The binder covered a surface of strands and loops on a bacterial NADH:ubiquinone oxidoreductase intermediate-associated protein 30 domain-containing protein. The starting design had 64 residues and two helices, with the first supplying most of the contacts. Structures and binding outcomes were all predicted from models, and none was measured.

Target sequence: MTVRISIFSAIVCFSMFGSDLRADEPIRYLYKFDQADVGNDWKTVNDGVMGGISDGRFKITQEGALDFFGSLSLENNGGFASVRTRKAKLDFQPRDILVARVRGDGRQYAWNLYVPSWRIAFAWRAFFNTKKDEWVEIRTPLAAFRATSFGREMKNRRLDPAKVNGLGIILADKQAGPFQLEVDWIGIERTE

Starting binder: NEKEEAKQYAEMMMRFDMAQMQEDFEDLLKTVSGETKEKAEKEYQKNKRKQMKEFRKLMEEIEQ

This is the structural model for those sequences.
């Protein structure tokens, strides 16, 4: 039996051109899953609210990840599973980059950013791809989010980051079957 | 077949988005009472009808 220990040393040399260097920007963590009670800040919303039978669940692992898993079903006009935060103060700014370290199953997921609205039924959405069984960092500028209503992009809408009070991950890629997405942490990088 | 899939997806997302809007309205109601609550409920029902009209328009566009 061979045990391999990999030590990655990154030597980053910079020519300073102001504040655009992402490698030097600290991550402000919004969610780290290294405490079991952090799960109380999250909930699932699946297509059962409309009669679907998708089974999306989550748990906080002992390794310190949010494990979003289950099975997607297209039956009964369903086809989504989601996990999202309860109401939170996220303090986003327009140039923030939403960053997360994830290990997926190769399926395409989406971020939702929730802005309270009782006049228009919509959410702010941005898609991300995953690689099967591989930890990757997903970087999603807030500017990449699109207002989406009934699955269609709404034009001429501008996100007000200060009004975002929740975030979530949704799977609705129109493929039935098992799914799993592990999330190590979620944070922001703020560029100038 | 593509049209039917697109219509099913739009209906699923409509139900999801409308449920979100309902939750947001219920949160608003926790902060109001009396006549203000009654006015908010009437305005919300109007907003729901407008959203359902937009959904039906989308369904017609998909059928084209």
């Amino acid at each position: 039996m061979t045990v391999r220990i990999s030590i990655f040393s990154a030597i980053v040399c910079f020519s300073m051109f102001g504040s655009d260097l992402r490698a030097d920007e600290p991550i402000r963590y919004l969610y780290k899953f290294d405490q079991a009670d952090v799960g109380n800040d999250w909930k699932t919303v699946n297509d059962g609210v409309m009669g679907g039978i998708s089974d999306g669940r989550f748990k906080i692992t002992q390794e310190g990840a949010l494990d979003f898993f289950g099975s997607l079903s297209l039956e009964n006009n369903g086809g989504f599973a989601s996990v999202r935060t309860r109401k939170a103060k996220l303090d986003f700014q327009p140039r923030d980059i939403l960053v997360a370290r994830v290990r997926g199953d190769g399926r395409q997921y989406a971020w939702n950013l929730y802005v309270p609205s009782w006049r228009i039924a919509f959410a702010w959405r941005a898609f991300f791809n995953t690689k099967k069984d591989e930890w990757v960092e997903i970087r999603t500028p807030l500017a990449a989010f699109r207002a989406t209503s009934f699955g269609r992009e709404m034009k001429n809408r501008r996100l007000d980051p200060a009004k975002v009070n929740g975030l979530g991950i949704i799977l609705a890629d129109k493929q039935a079957g098992p799914f799993q997405l592990e999330v190590d942490w979620i944070g922001i990088e703020r560029t100038e | 077949n593509e049209k039917e899939e697109a219509k099913q997806y739009a209906e699923m997302m409509m139900r999801f988005d409308m449920a979100q809007m309902q939750e947001d309205f219920e949160d608003l109601l926790k902060t109001v009472s009396g006549e203000t609550k009654e006015k908010a409920e009437k305005e919300y029902q109007k907003n729901k009808r407008k959203q359902m009209k937009e959904f039906r328009k989308l369904m017609e566009e998909i059928e084209q």

Each round made substitutions in the parent sequence, the best binder up to that point, and was compared with it.

In round 1, p.Leu28His reinforced the predicted interaction. Both side chains lay against target Trp118 from the first helix. A histidine ring may suit the flat indole better than a branched leucine does, although the unchanged contact did not establish this. His28 was carried forward.

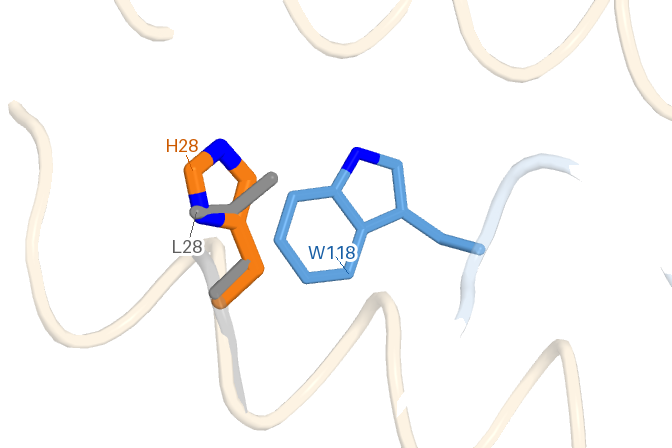
Close-up of p.Leu28His beside target Trp118, with the old side chain gray, the new one orange and target residues blue. Each close-up shows one of several predicted models, with close polar atoms joined by dashes; some don't hold up in repeat predictions, and the text doesn't count them.

In round 2, the p.Phe16His/p.His28Tyr/p.Asn47Lys/p.Lys53Gln variant kept about the same predicted affinity. His16 still touched target Phe80 but exchanged Val45 for Ile170, and Tyr28 stayed on target Trp118. In the second helix, Lys47 hydrogen-bonded to the target backbone at Arg119 instead of Trp118, while position 53 made no lasting contact. Neutral changes could not be distinguished from offsetting ones, and the parent sequence was retained.

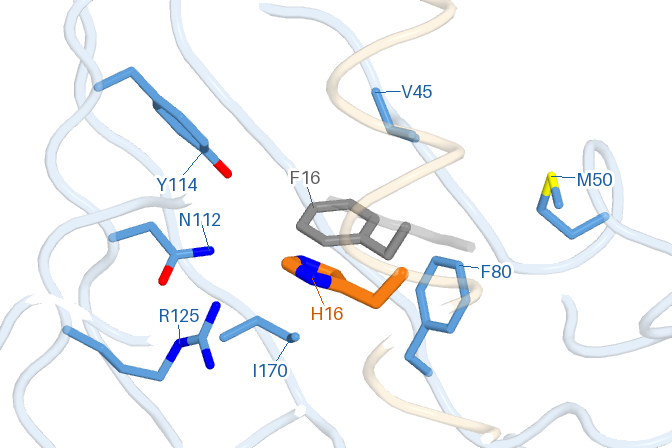
Close-up of p.Phe16His with target Val45, Phe80, Asn112 and Ile170.

With p.Met12Trp in round 3, the binder was predicted to bind worse. Met12, in the first helix, had rested against target Met50 and the Gly78–Gly79–Phe80 loop. Tryptophan reached Asn77 but lost Phe80, suggesting that its rigid bulk fitted poorly against this loop. It was discarded.

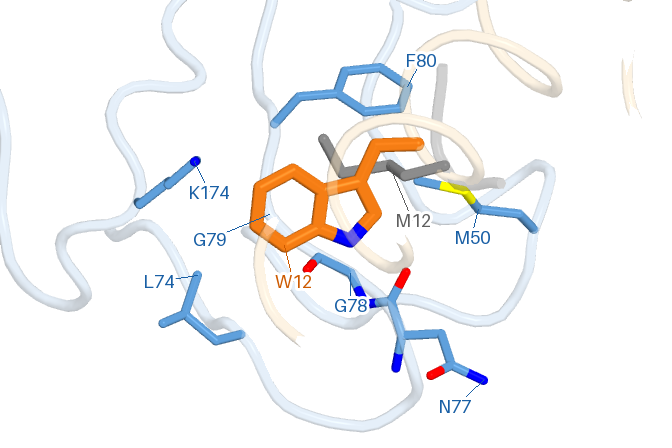
Close-up of p.Met12Trp with target Met50 and the loop from Asn77 to Phe80.

Due to p.Met12Ala in round 4, the modelled interaction was strengthened. Alanine touched only target Gly79, but its neighbors gained contacts: binder Gln8 hydrogen-bonded to the target backbone at Leu74, binder Glu11 met target Asn77, and binder Met13 reached target Ile170. Together with the tryptophan result, this suggested that a small side chain let the helix settle against the glycine-rich loop. Ala12 joined the parent sequence.

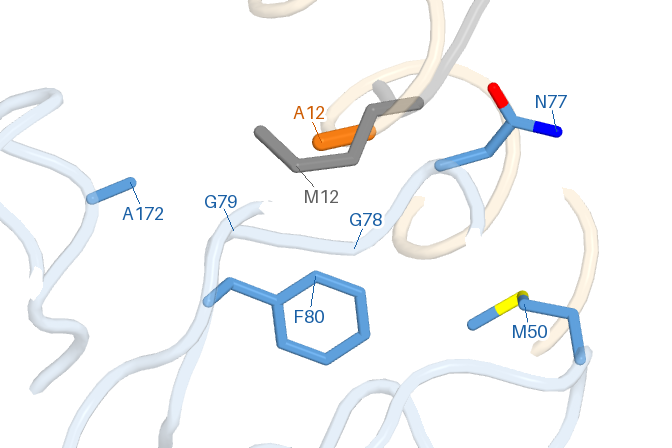
Close-up of p.Met12Ala with target Met50, Gly78, Gly79 and Phe80.

The p.Phe25Tyr variant of round 5 had essentially unchanged computed affinity. Either ring contacted target Trp118, and the added hydroxyl found no hydrogen-bond partner on the target. Phe25 remained.

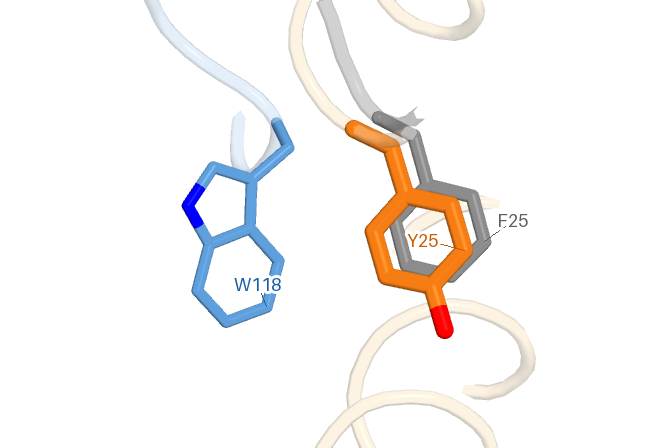
Close-up of p.Phe25Tyr beside target Trp118.

As for p.Phe16His, made alone in round 6, the binder was expected to bind about as well as before. Histidine preserved contact with target Phe80 and Ile170, lost Ser82 and formed a hydrogen bond to Asn112. The new polar bond may have balanced the loss of hydrophobic surface. The substitution was not adopted in this round.

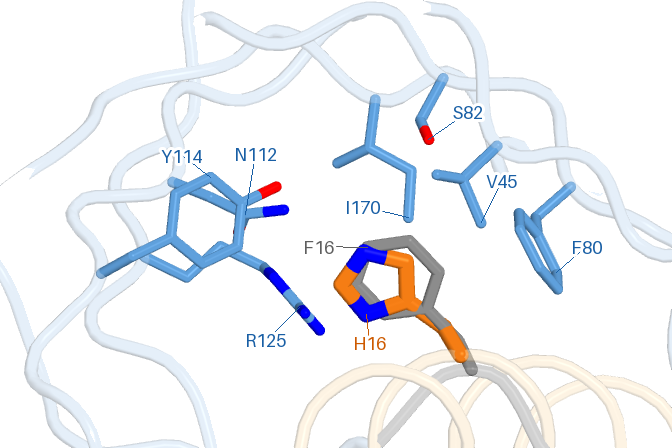
Close-up of p.Phe16His with target Phe80, Ser82, Asn112 and Ile170.

In round 7, p.Tyr9Gln/p.Asp17Pro/p.Asp24Glu/p.Phe55Tyr severely undermined the predicted interaction. No reliable bound arrangement emerged, so new contacts could not be assigned. In the parent sequence, Tyr9 had covered target Gly151, Ala172 and Lys174, and Phe55 had touched target Phe150. Asp17 and Asp24 had hydrogen-bonded to the target backbone at Phe150 and Ser117, respectively. Proline in mid-helix was a plausible cause, since it interrupts helical hydrogen bonding, but its effect was not isolated. The set was rejected.

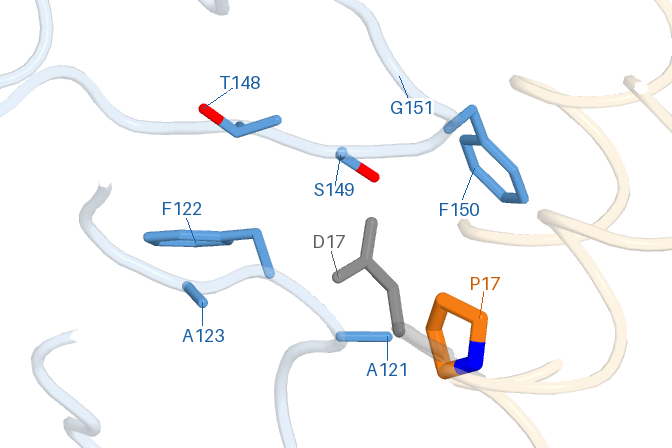
Close-up of p.Asp17Pro with target Ala121, Phe122, Ser149 and Phe150.

The p.Lys37Arg variant in round 8 held its predicted affinity. This exchange in the second helix conserved the positive charge, and neither residue engaged the target consistently. Lys37 stayed.

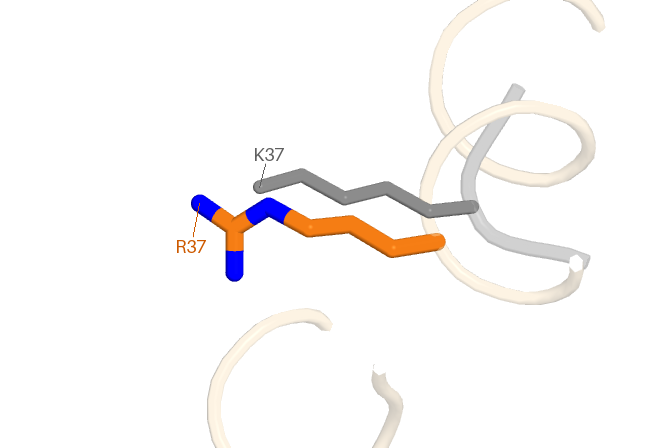
Close-up of p.Lys37Arg, with no target residue near enough to be drawn.

With p.Phe16Ile/p.Asp17Met/p.Gln20Tyr/p.Tyr44Phe in round 9, modelled binding was far worse. The complex could not be placed with confidence. The substitutions removed the ring that had met target Phe80, the carboxylate paired with target Arg125, the amide bonded to target Arg84, and the hydroxyl of a tyrosine beside target Trp118. Greasier side chains may have left polar target groups unsatisfied, but no single substitution could be blamed. None was kept.

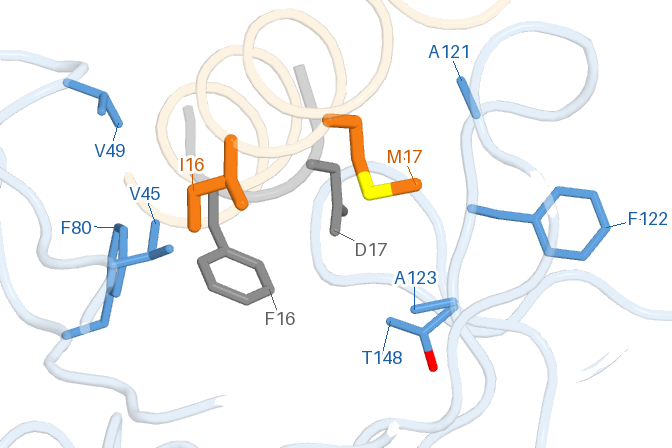
Close-up of p.Asp17Met and p.Phe16Ile with target Val45, Phe80, Ala121 and Phe122.

Due to p.Tyr9Val/p.Ala10Pro/p.Arg15Ala/p.Asn47Gln in round 10, the computed interaction was greatly weakened. Val9 retained target Lys174 but lost Gly151 and Ala172, and Gln47 lacked the hydrogen bond that asparagine had made to the target's Trp118 backbone. Ala15 still touched target Met50. Pro10, like alanine, only grazed target Phe150, but it may have distorted the first helix. These effects could not be separated, and the variant was dropped.

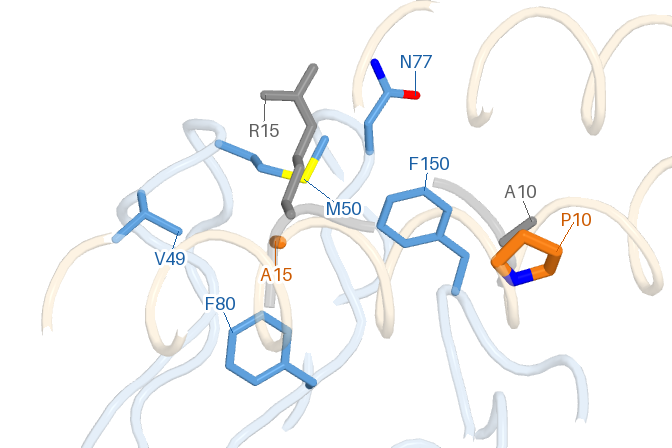
Close-up of p.Arg15Ala and p.Ala10Pro with target Met50, Asn77 and Phe150.

The p.Glu11Arg/p.Met13Val/p.Glu23Ile/p.Tyr44Lys variant of round 11 lost much of its predicted affinity. Its position on the target was uncertain. Met13 had spanned target Phe80, Phe150, Gly151, Ile170 and Ala172, a reach that valine would be unlikely to match. Isoleucine could not reproduce the salt bridges from Glu23 to target Lys43 and Arg84, and the side chains beside target Asn77 and Trp118 also changed. Any of these could have contributed, and the parent sequence stood.

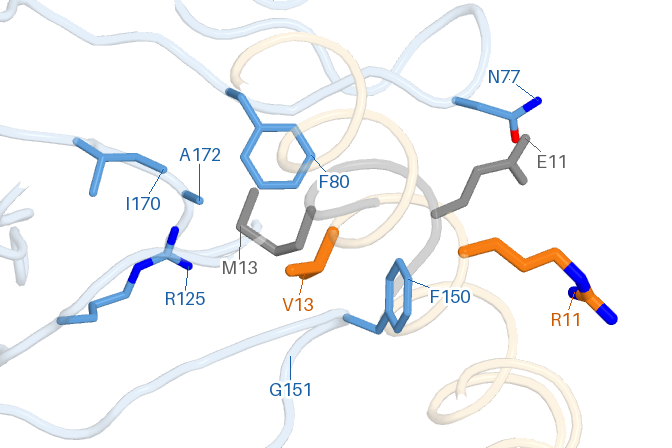
Close-up of p.Met13Val and p.Glu11Arg with target Asn77, Phe80, Phe150 and Ile170.

As for p.Asp17Val in round 12, the binder was predicted to bind far worse. Valine still lay against target Ala121 and Phe150 and added Phe122, but it lost both the salt bridge to Arg125 and the hydrogen bond to the Phe150 backbone. Nearby, binder Met18 and Met21 lost target Phe150 and Ile120, respectively. The site appeared to need a polar group, and valine's low helix propensity may have added to the cost. Asp17 was retained.

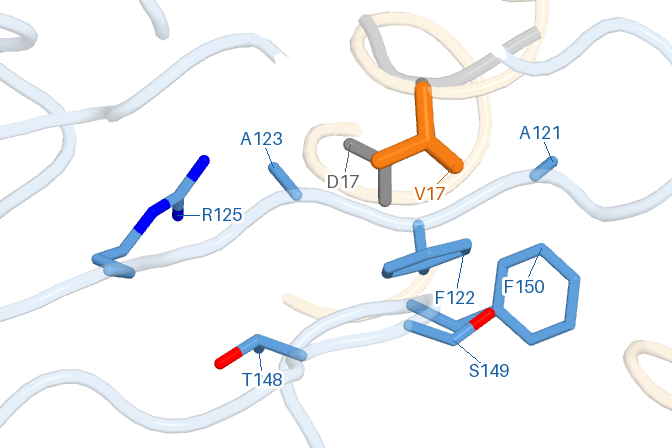
Close-up of p.Asp17Val with target Ala121, Phe122, Arg125 and Phe150.

In round 13, p.Gln51Tyr sharply weakened the modelled interaction. From the second helix, glutamine had touched target Ile120 and hydrogen-bonded to the Ala121 backbone. Tyrosine gave up both, bonding instead to target Ser149 and lying against Phe150, with which binder Asp17 and Met18 lost side-chain packing. The ring probably crowded these neighbors while forfeiting a backbone anchor. It was not carried forward.

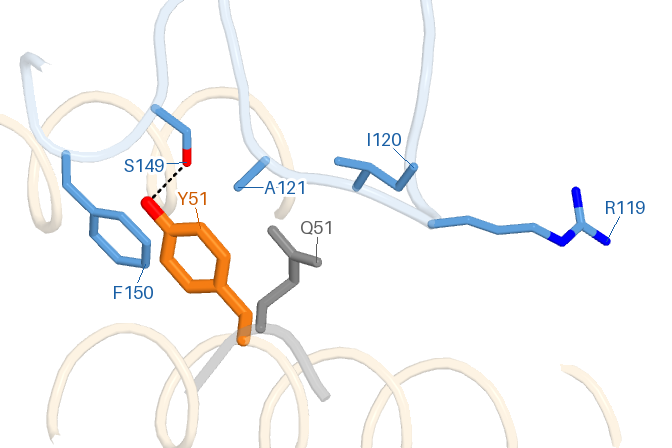
Close-up of p.Gln51Tyr with target Ile120, Ala121, Ser149 and Phe150.

The p.Lys39Ala variant in round 14 maintained its expected affinity. Neither residue at this second-helix position had a persistent target contact, consistent with the charge being dispensable. The parent sequence was unchanged.

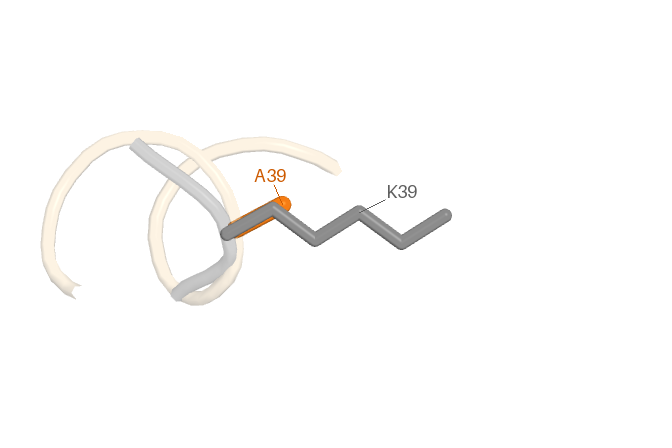
Close-up of p.Lys39Ala, with no target residue within drawing range.

With p.Glu61Met in round 15, predicted binding was about as good as before. Methionine merely brushed target Arg152, with which glutamate had formed a salt bridge. That pair, near the end of the second helix, apparently contributed little, perhaps because water competed for both charges. Glu61 was left in place.

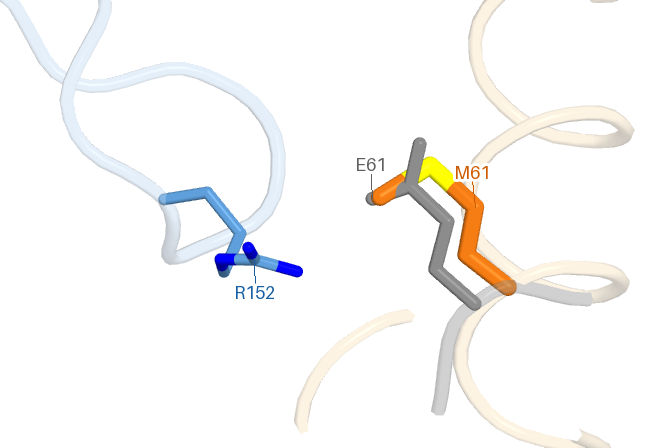
Close-up of p.Glu61Met beside target Arg152.

Due to p.Glu11His/p.Phe16His/p.Glu35Gly/p.Glu54Lys in round 16, the predicted interaction was reinforced. His11 stayed against target Asn77, His16 again hydrogen-bonded to target Asn112, and Gly35 lay in the binder's loop without steady target contact. Whereas Glu54 had scarcely reached target Phe150, Lys54 rested on it and hydrogen-bonded to Ser149. Binder Arg15 also gained a bond to the target backbone at Asn76, while binder Glu43 lost a salt bridge to target Arg119. Lys54 offered a plausible explanation, especially as His16 alone had been neutral, but it was not tested separately. All four substitutions entered the parent sequence.

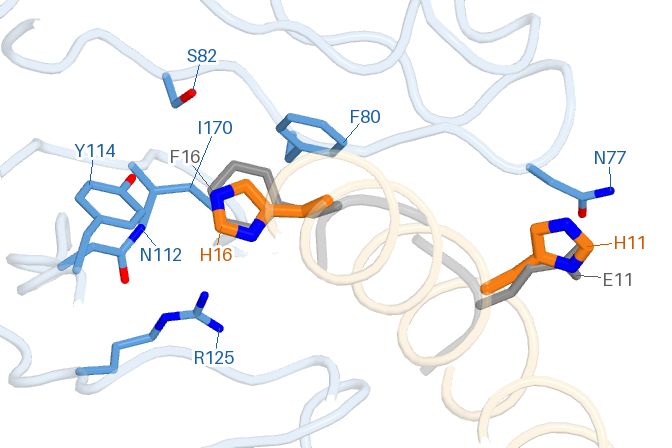
Close-up of p.Phe16His and p.Glu11His with target Asn77, Phe80, Asn112 and Ile170.

The p.Asp17Asn variant of round 17 kept its modelled affinity. Asparagine lost the salt bridge to target Arg125 but preserved the Phe150 backbone hydrogen bond and the contacts with Ala121, Phe122 and Phe150. Set against the valine result, this implied that a small, hydrogen-bonding side chain mattered more than the charge. Asp17 remained.

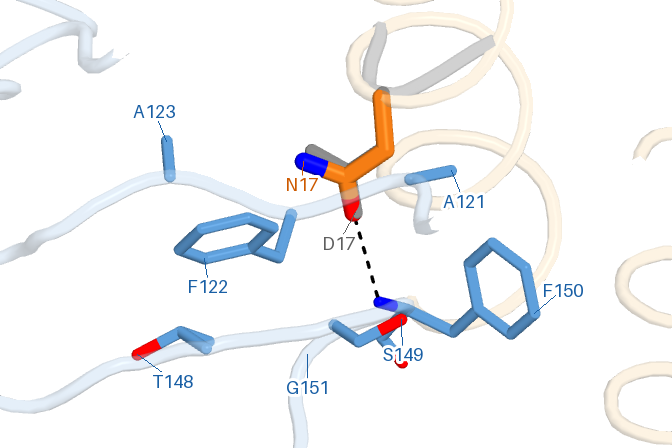
Close-up of p.Asp17Asn with target Ala121, Phe122 and Phe150.

As for p.Ala10Lys/p.Met18Phe/p.Gln20Thr/p.Leu58Phe in round 18, computed binding was worse. Lys10 hydrogen-bonded to the target's Phe150 backbone but brought a positive charge close to Arg152. Phe18 added target Ala121, Phe58 added target Phe150, and Thr20 preserved glutamine's contacts with target Arg84 and Tyr114. Elsewhere, binder Asn47 lost its bond to the target's Trp118 backbone. Charge repulsion or crowding may have outweighed the added contacts, and the set was discarded.

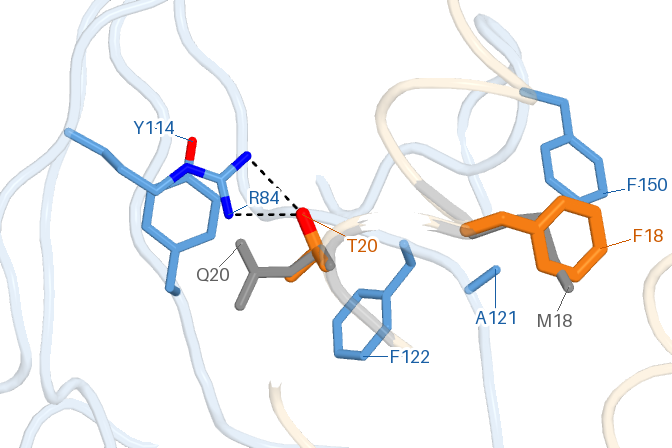
Close-up of p.Gln20Thr and p.Met18Phe with target Arg84, Tyr114, Ala121 and Phe150.

The best design was that of round 16, carrying p.Glu11His/p.Met12Ala/p.Phe16His/p.Leu28His/p.Glu35Gly/p.Glu54Lys. It was predicted to bind far better than the starting design, and its interface was modelled with confidence.

Final binder: NEKEEAKQYAHAMMRHDMAQMQEDFEDHLKTVSGGTKEKAEKEYQKNKRKQMKKFRKLMEEIEQ

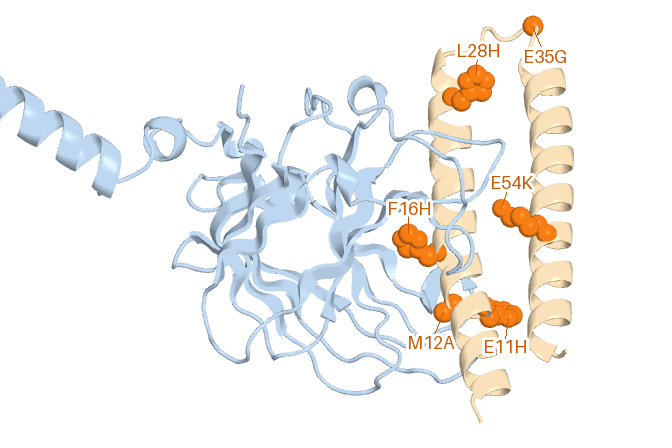
The whole final complex, with the target pale blue, the binder pale orange and side chains that differ from the start shown as orange spheres.

Overall, the predictions favored a small residue at binder position 12 against the target's glycine-rich loop, histidine over leucine at 28 beside target Trp118, and polar anchors to the target backbone: aspartate or asparagine at 17 for Phe150, and glutamine at 51 for Ala121. Position 16 accepted phenylalanine or histidine, and position 25 phenylalanine or tyrosine. Lys54 beside target Ser149 and Phe150 was supported only in combination. Tyr9, Met13, Gln20, Glu23, Asp24, Tyr44 and Asn47 also carried the modelled interface, although none was varied alone. Positions 37, 39 and 61 tolerated the changes tried. The predictions disfavored tryptophan at 12, valine at 17 and tyrosine at 51 and, less certainly, proline within the first helix or a positive charge near target Arg152.